Target, a bacteriophage CI repressor C-terminal domain-containing protein from Veronia pacifica: MDFYGLTESNALIVEQSDNRYFIDQSETKPTSGKYRIDIEGSLSVNQIQRLPGKLVIDFNGERLELAESDIKVLGRVAMTMSKD

Starting minibinder: SILDRLMERVKAMGVDINDPEEKRKGLEKFIKIIAQELGKKVNLASIPPKDMERLESQFSLLLKAIKNGDEELIEIIVALMMKIVKKLN

Predicted starting complex, target first:
């Protein structure tokens, strides 16, 4: 599978809500974008913003501040396909 | 799983806080609950102030998420609080 630089060895497809996310597992240093993350076994896809010395996850207007070491970043969303 | 049990336990605590003292007592109780599930003992007085500030902030958001029924946010916050307690001495 070859999607905008994705390869079979680094690609992952994840479904969450009404979306299908194509994850580039090689991008594990978060800057700005949507990422698949792991926190103590809880897996999710979330919007991340990097600020000086911290990361922020936005949950419908609620800002959750955390250290980069609090999460394991599993990859960056390269493409999103909606159900319809 | 430990995470699933912690989510059930914090909801069952029924903490209803607009009073900082009640919120703090609820936080201290939840920290002990997390420690119990992890099989460790935690001395509340020995928690570094910076870690305690993070736990307080996260607990405030947790209570709001519980009130709103936001299960995804509840799970993420409980996971973060569990990680902090796990790293304590």
């Amino acid at each position: 599978m070859d999607f905008y630089g994705l390869t079979e060895s680094n690609a992952l497809i994840v479904e969450q809500s009404d979306n299908r996310y194509f994850i580039d597992q090689s991008e594990t240093k978060p800057t700005s974008g949507k990422y698949r993350i792991d926190i103590e076994g809880s897996l999710s896809v979330n919007q991340i913003q990097r600020l000086p010395g911290k990361l922020v996850i936005d949950f419908n207007g609620e800002r959750l501040e955390l250290a980069e070491s609090d999460i394991k970043v599993l990859g960056r969303v390269a493409m999103t396909m909606s159900k319809d | 799983s430990i995470l699933d049990r912690l989510m059930e336990r914090v909801k069952a605590m029924g903490v209803d806080i607009n009073d900082p003292e009640e919120k703090r007592k609820g936080l201290e109780k939840f920290i002990k609950i997390i420690a119990q599930e992890l099989g460790k003992k935690v001395n509340l007085a020995s928690i570094p102030p910076k870690d305690m500030e993070r736990l307080e902030s996260q607990f405030s958001l947790l209570l709001k998420a519980i009130k709103n029924g936001d299960e995804e946010l509840i799970e993420i916050i409980v996971a973060l609080m569990m990680k902090i307690v796990k790293k304590l001495n």

All structures and changes in binding described here are computed predictions, not measurements.

## Mutant 1

What does p.Leu73Glu, in the binder's fourth helix, do to the starting design?

Prediction: Computed binding goes down sharply. Leu73 packs against target Phe59, whereas the mutant cannot be placed reliably on the target. A charged carboxylate is probably a poor neighbour for that aromatic ring.

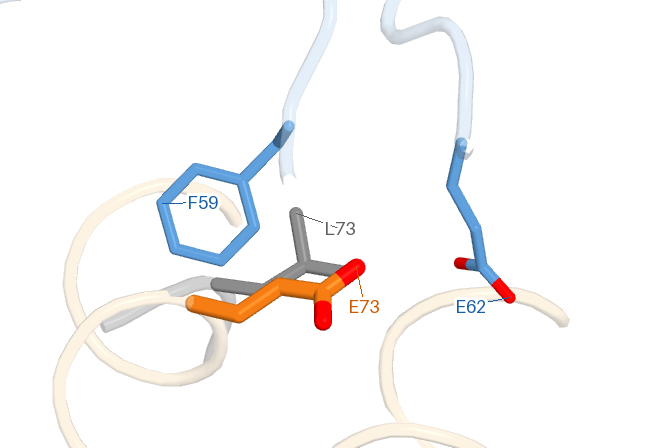
Binder p.Leu73Glu near target Phe59 and Glu62, with the old side chain gray, the new one orange and target residues blue. Dashes in these pictures mark polar contacts in a single prediction; the description keeps to bonds found in a majority of the models.

## Mutant 2

How does p.Arg54Ile, in helix 3, fare?

Prediction: Predicted binding is much weaker. Arg54 forms a salt bridge with target Asp70, and no trustworthy pose emerges with Ile54. A short, nonpolar side chain presumably cannot serve this polar site.

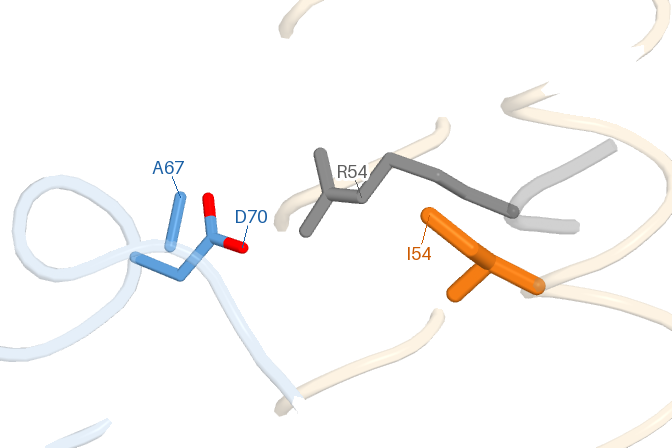
Binder p.Arg54Ile with target Ala67 and Asp70.

## Mutant 3

What follows from p.Leu73Gln + p.Leu80Val, both in helix 4?

Prediction: The pair is expected to reduce affinity. Gln73 only grazes target Phe59 and Asn60, while Val80 keeps the leucine's contacts with target Ile39, Leu64 and Leu66. Binder Glu75 loses its hydrogen bond to target Ser42, although binder Ile76 reaches target Ser44 and binder Lys87 pairs with target Asp70. Looser packing on the ring is a plausible cause, but the mutations are not separated.

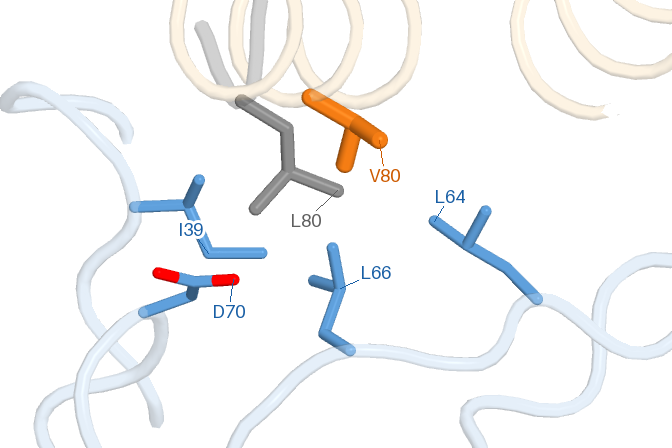
Binder p.Leu80Val with target Ile39, Leu64, Leu66 and Asp70.

## Mutant 4

What is the effect of p.Glu75Asn + p.Ala79Glu in helix 4?

Prediction: The modelled interaction gets far weaker, with no dependable pose. In the starting design, Glu75 hydrogen-bonds to target Ser42 and Ala79 rests on target Ile39. Asparagine may be too short for the serine, or glutamate too large and charged for the isoleucine.

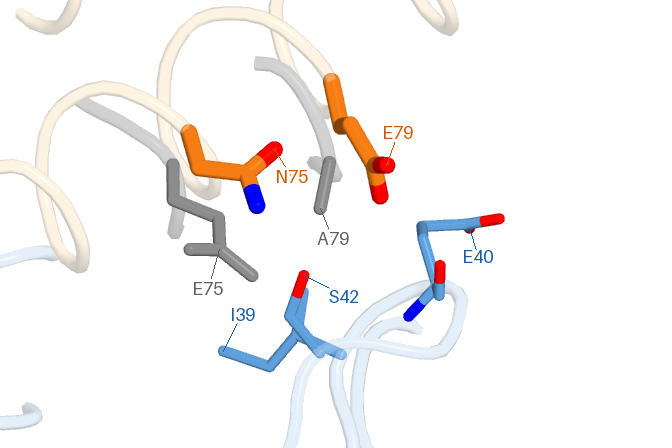
Binder p.Glu75Asn + p.Ala79Glu with target Ile39, Glu40 and Ser42.

## Mutant 5

How does p.Leu61Phe + p.Glu75Gly compare with the starting design?

Prediction: Predicted affinity decreases, and the binder's placement becomes uncertain. Leu61, in helix 3, only brushes target Glu62, Arg63 and Leu64, and a ring might crowd that edge. Glycine removes the side chain that bonds to target Ser42 and tends to destabilize helices. Either mutation could be responsible.

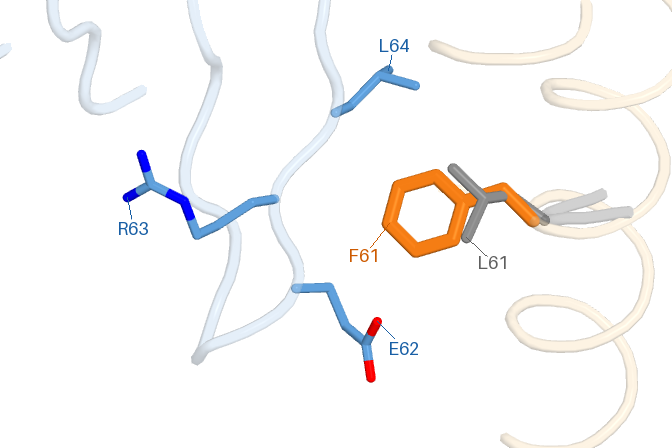
Binder p.Leu61Phe with target Glu62, Arg63 and Leu64.

## Mutant 6

What happens with p.Lys83Asn in helix 4?

Prediction: Computed binding goes down. Lys83 lies against target Glu40 and Asp70 and makes a salt bridge with Glu40; the mutant has no reliable pose. Asparagine offers neither the charge nor much nonpolar surface, and either loss could matter.

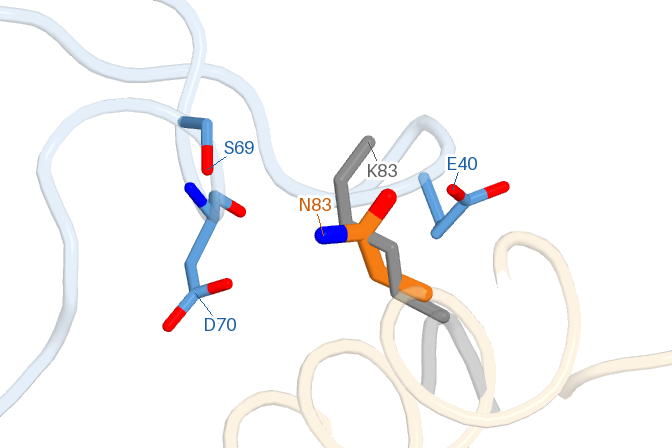
Binder p.Lys83Asn with target Glu40, Ser69 and Asp70.

## Mutant 7

What does the charge reversal p.Glu72Arg do in helix 4?

Prediction: Predicted binding is weaker. Glu72 packs against target Phe59, while the arginine version finds no convincing position on the target. Glu72 has no salt bridge to lose there, so the contacts leave the result unexplained.

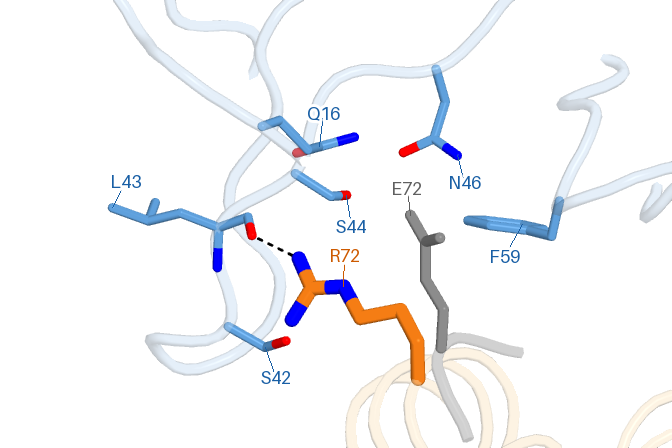
Binder p.Glu72Arg with target Gln16, Ser42, Leu43, Ser44, Asn46 and Phe59.

## Mutant 8

How does p.Met82Arg + p.Lys83Asn fare?

Prediction: Predicted affinity decreases steeply, and the pose is unresolved. Both original helix 4 residues pack on target Glu40. The drop exceeds that of p.Lys83Asn alone, suggesting that, in this pairing, arginine's charge cannot replace methionine's packing.

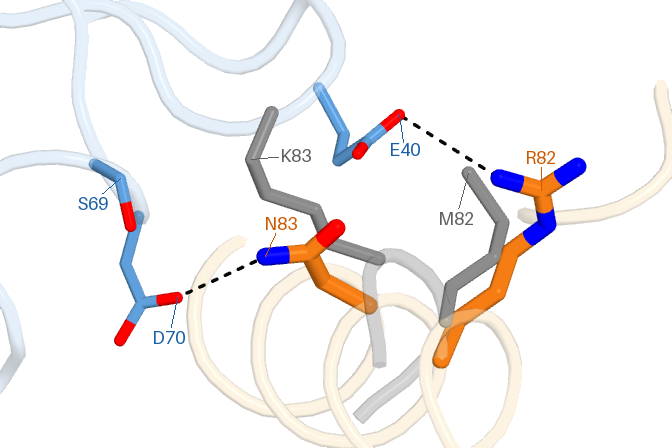
Binder p.Met82Arg + p.Lys83Asn with target Glu40, Ser69 and Asp70.

## Mutant 9

What results from p.Ile77Val + p.Lys83Val, both in helix 4?

Prediction: The modelled interaction gets stronger. Val77, like the isoleucine, only skims target Leu64. Val83 gives up the salt bridge to target Glu40 but still packs on Glu40 and Asp70. Meanwhile, binder Lys87 gains a hydrogen bond to target Ser69 and a salt bridge to target Asp70.

Valine may preserve packing that asparagine could not while making room for Lys87, though neither mutation is tested alone. This mutant becomes the working design.

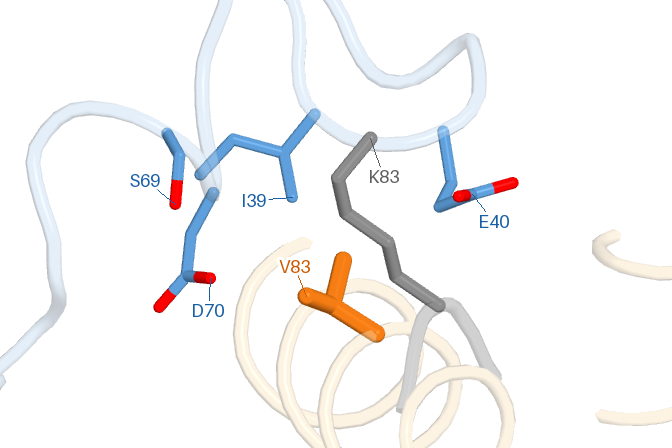
Binder p.Lys83Val with target Ile39, Glu40, Ser69 and Asp70.

## Mutant 10

What does p.Leu61Val, in helix 3, do to the working design?

Prediction: Predicted affinity increases. Leu61 now packs on target Glu62; Val61 keeps that contact and adds target Leu64, against which binder Val77 also settles. The smaller side chain seems to let both helices sit closer to that leucine. The working design keeps this mutation.

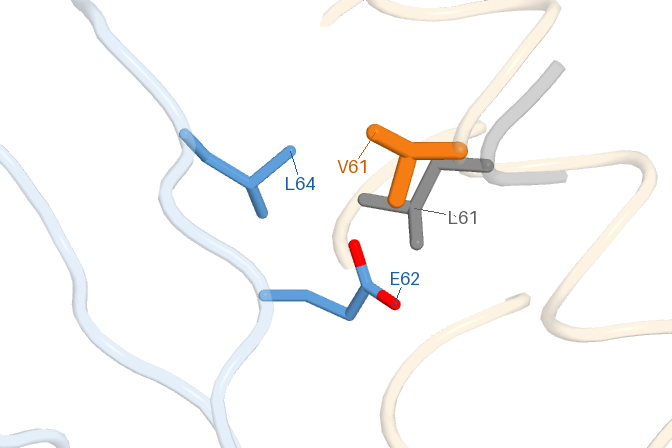
Binder p.Leu61Val with target Glu62 and Leu64.

## Mutant 11

How does p.Leu73Glu behave in this background?

Prediction: Predicted binding is far weaker. Leu73 packs on target Phe59 and Glu62, whereas Glu73 hydrogen-bonds to target Asn60 and the binder shifts. Binder Val77 and Leu80 move onto the ring, but helix 3 loses its salt bridge to target Asp70 and some packing on target Glu62 and Leu64. The new hydrogen bond apparently cannot compensate.

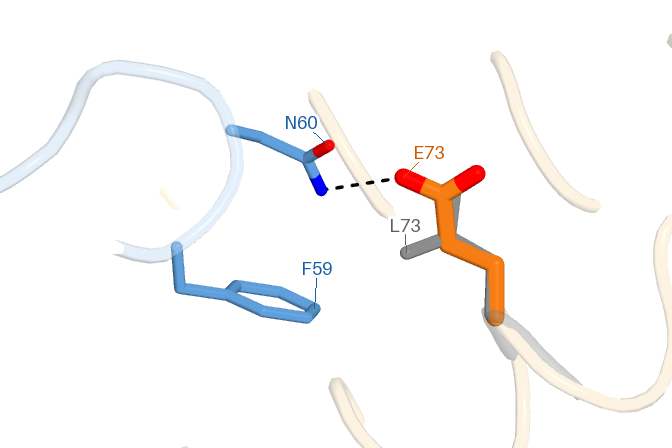
Binder p.Leu73Glu with target Phe59 and Asn60, the old binder overlaid on the new pose.

## Mutant 12

What is the effect of p.Glu75Arg in helix 4?

Prediction: This mutation is expected to reduce affinity. Arg75 still lies against target Ser42 but lacks the glutamate's hydrogen bond. Binder Lys64 stops packing on target Glu62, while binder Lys86 starts packing on target Glu40. Together with the asparagine and glycine mutants, this suggests that the serine favors a long hydrogen-bond acceptor.

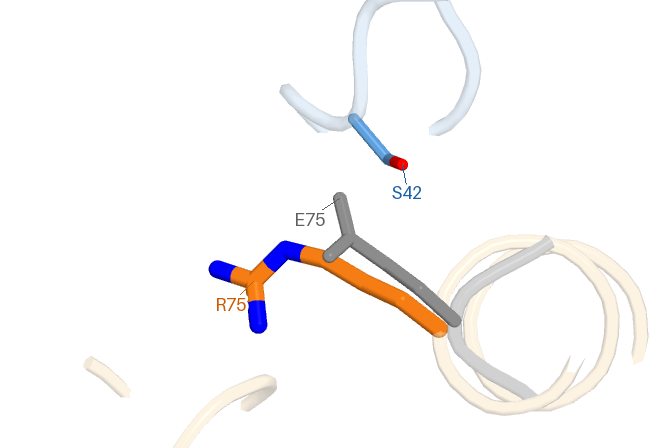
Binder p.Glu75Arg with target Ser42.

## Mutant 13

What happens with p.Leu80Phe in helix 4?

Prediction: Computed binding goes down markedly. Leu80 nestles among target Ile39, Leu64 and Leu66. Phe80 leaves Leu66 and reaches target Ile57 and Phe59 as the pose shifts. Helix 4 picks up other contacts, but binder Arg54 loses target Asp70, and binder Val61 and Lys64 lose packing. The ring is probably too bulky for the original fit.

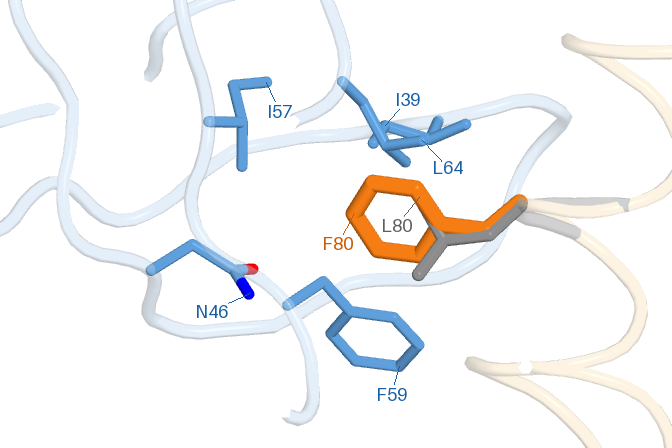
Binder p.Leu80Phe with target Ile39, Asn46, Ile57, Phe59 and Leu64, the old binder overlaid on the new pose.

## Mutant 14

What does p.Ile76Leu do in helix 4?

Prediction: The mutation is expected to enhance affinity. Ile76 packs on target Phe59, while Leu76 also reaches target Ile57 and Leu64. New hydrogen bonds link binder Arg54 to the backbone of target Glu65, and binder Glu72 to target Ser17. Leucine branches farther from the backbone, which likely fills this hydrophobic patch better. It joins the working design.

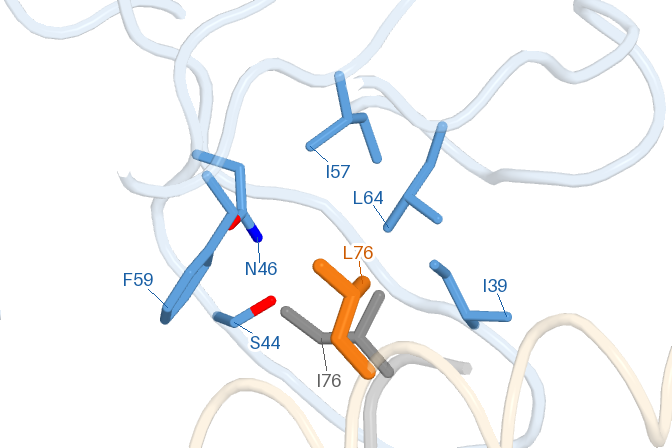
Binder p.Ile76Leu with target Ile39, Ser44, Asn46, Ile57, Phe59 and Leu64.

## Mutant 15

With Leu76 in place, how does p.Leu73Glu fare?

Prediction: The modelled interaction gets much weaker. Glu73 abandons target Phe59 and only grazes target Asn60. In the shifted pose, binder Ser57 and Gln58 hydrogen-bond to target Glu62 and binder Leu80 meets the ring, but the binder's Arg54 salt bridge and Val61 packing disappear. Better packing nearby does not appear to make Leu73 dispensable.

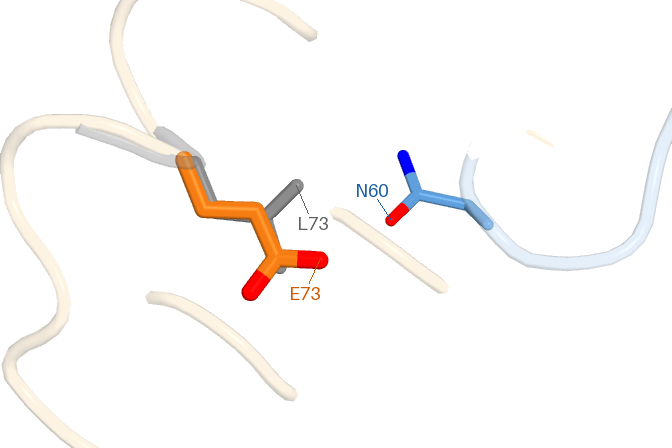
Binder p.Leu73Glu with target Asn60, the old binder overlaid on the new pose.

## Mutant 16

What follows from p.Arg54Lys in helix 3?

Prediction: Predicted affinity is essentially unchanged. Lys54 keeps the hydrogen bond to the backbone of target Glu65 but not the salt bridge to target Asp70, and binder Lys87 loses its hydrogen bonds to target Ser69. Set beside the isoleucine mutant, this suggests that a long, positive hydrogen-bond donor matters more than that particular salt bridge. The working design retains Arg54.

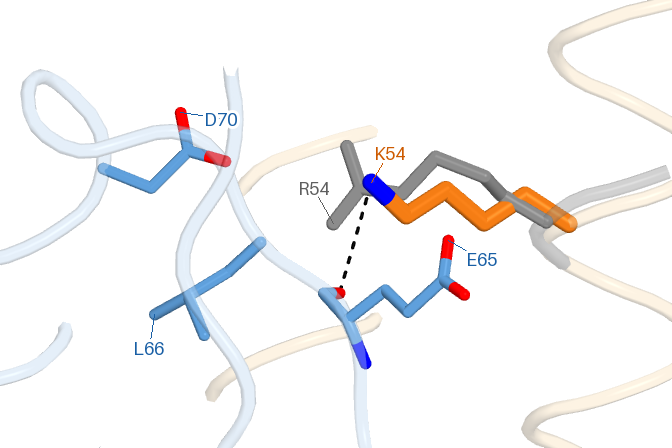
Binder p.Arg54Lys with target Glu65, Leu66 and Asp70.

## The resulting design

The best design is mutant 14, carrying p.Leu61Val + p.Ile76Leu + p.Ile77Val + p.Lys83Val. Its interface is modelled with confidence, and its predicted binding is much stronger than that of the starting design.

Final sequence: SILDRLMERVKAMGVDINDPEEKRKGLEKFIKIIAQELGKKVNLASIPPKDMERLESQFSVLLKAIKNGDEELIELVVALMMVIVKKLN

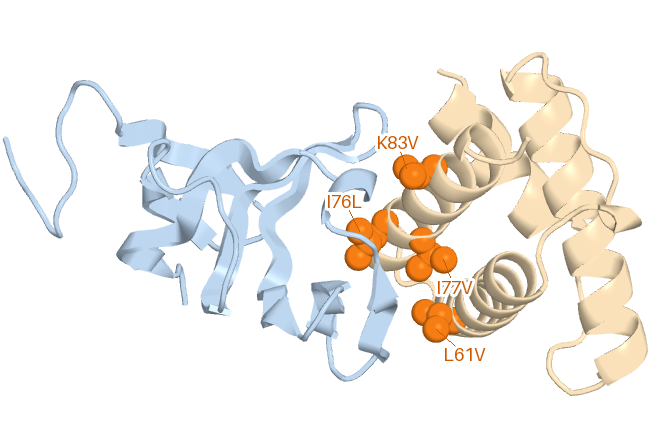
The final complex, with the target pale blue, the binder pale orange and side chains that differ from the start as orange spheres.

## What the target wants

The predictions favor aliphatic side chains over the hydrophobic strand surface formed by target Ile39, Ile57, Phe59, Leu64 and Leu66. Binder Leu73, Leu76 and Leu80 cover this patch, flanked by the smaller Val61, Val77 and Ala79.

Around it, they favor arginine or lysine at binder position 54, near the target's Glu65 backbone, and glutamates at 72 and 75, facing target Ser17 and Ser42. Binder Met82 and Val83 supply packing on target Glu40, while binder Lys64, Lys86 and Lys87 pair with target Glu62, Glu40 and Asp70, respectively.

Above all, the predictions argue against glutamate at binder position 73, phenylalanine at 80 and isoleucine at 54. Arginine at 72 or 75 and asparagine at 83 also lower computed binding. New contacts are disfavored when they come with a shift that pulls helix 3 from its partners on the target.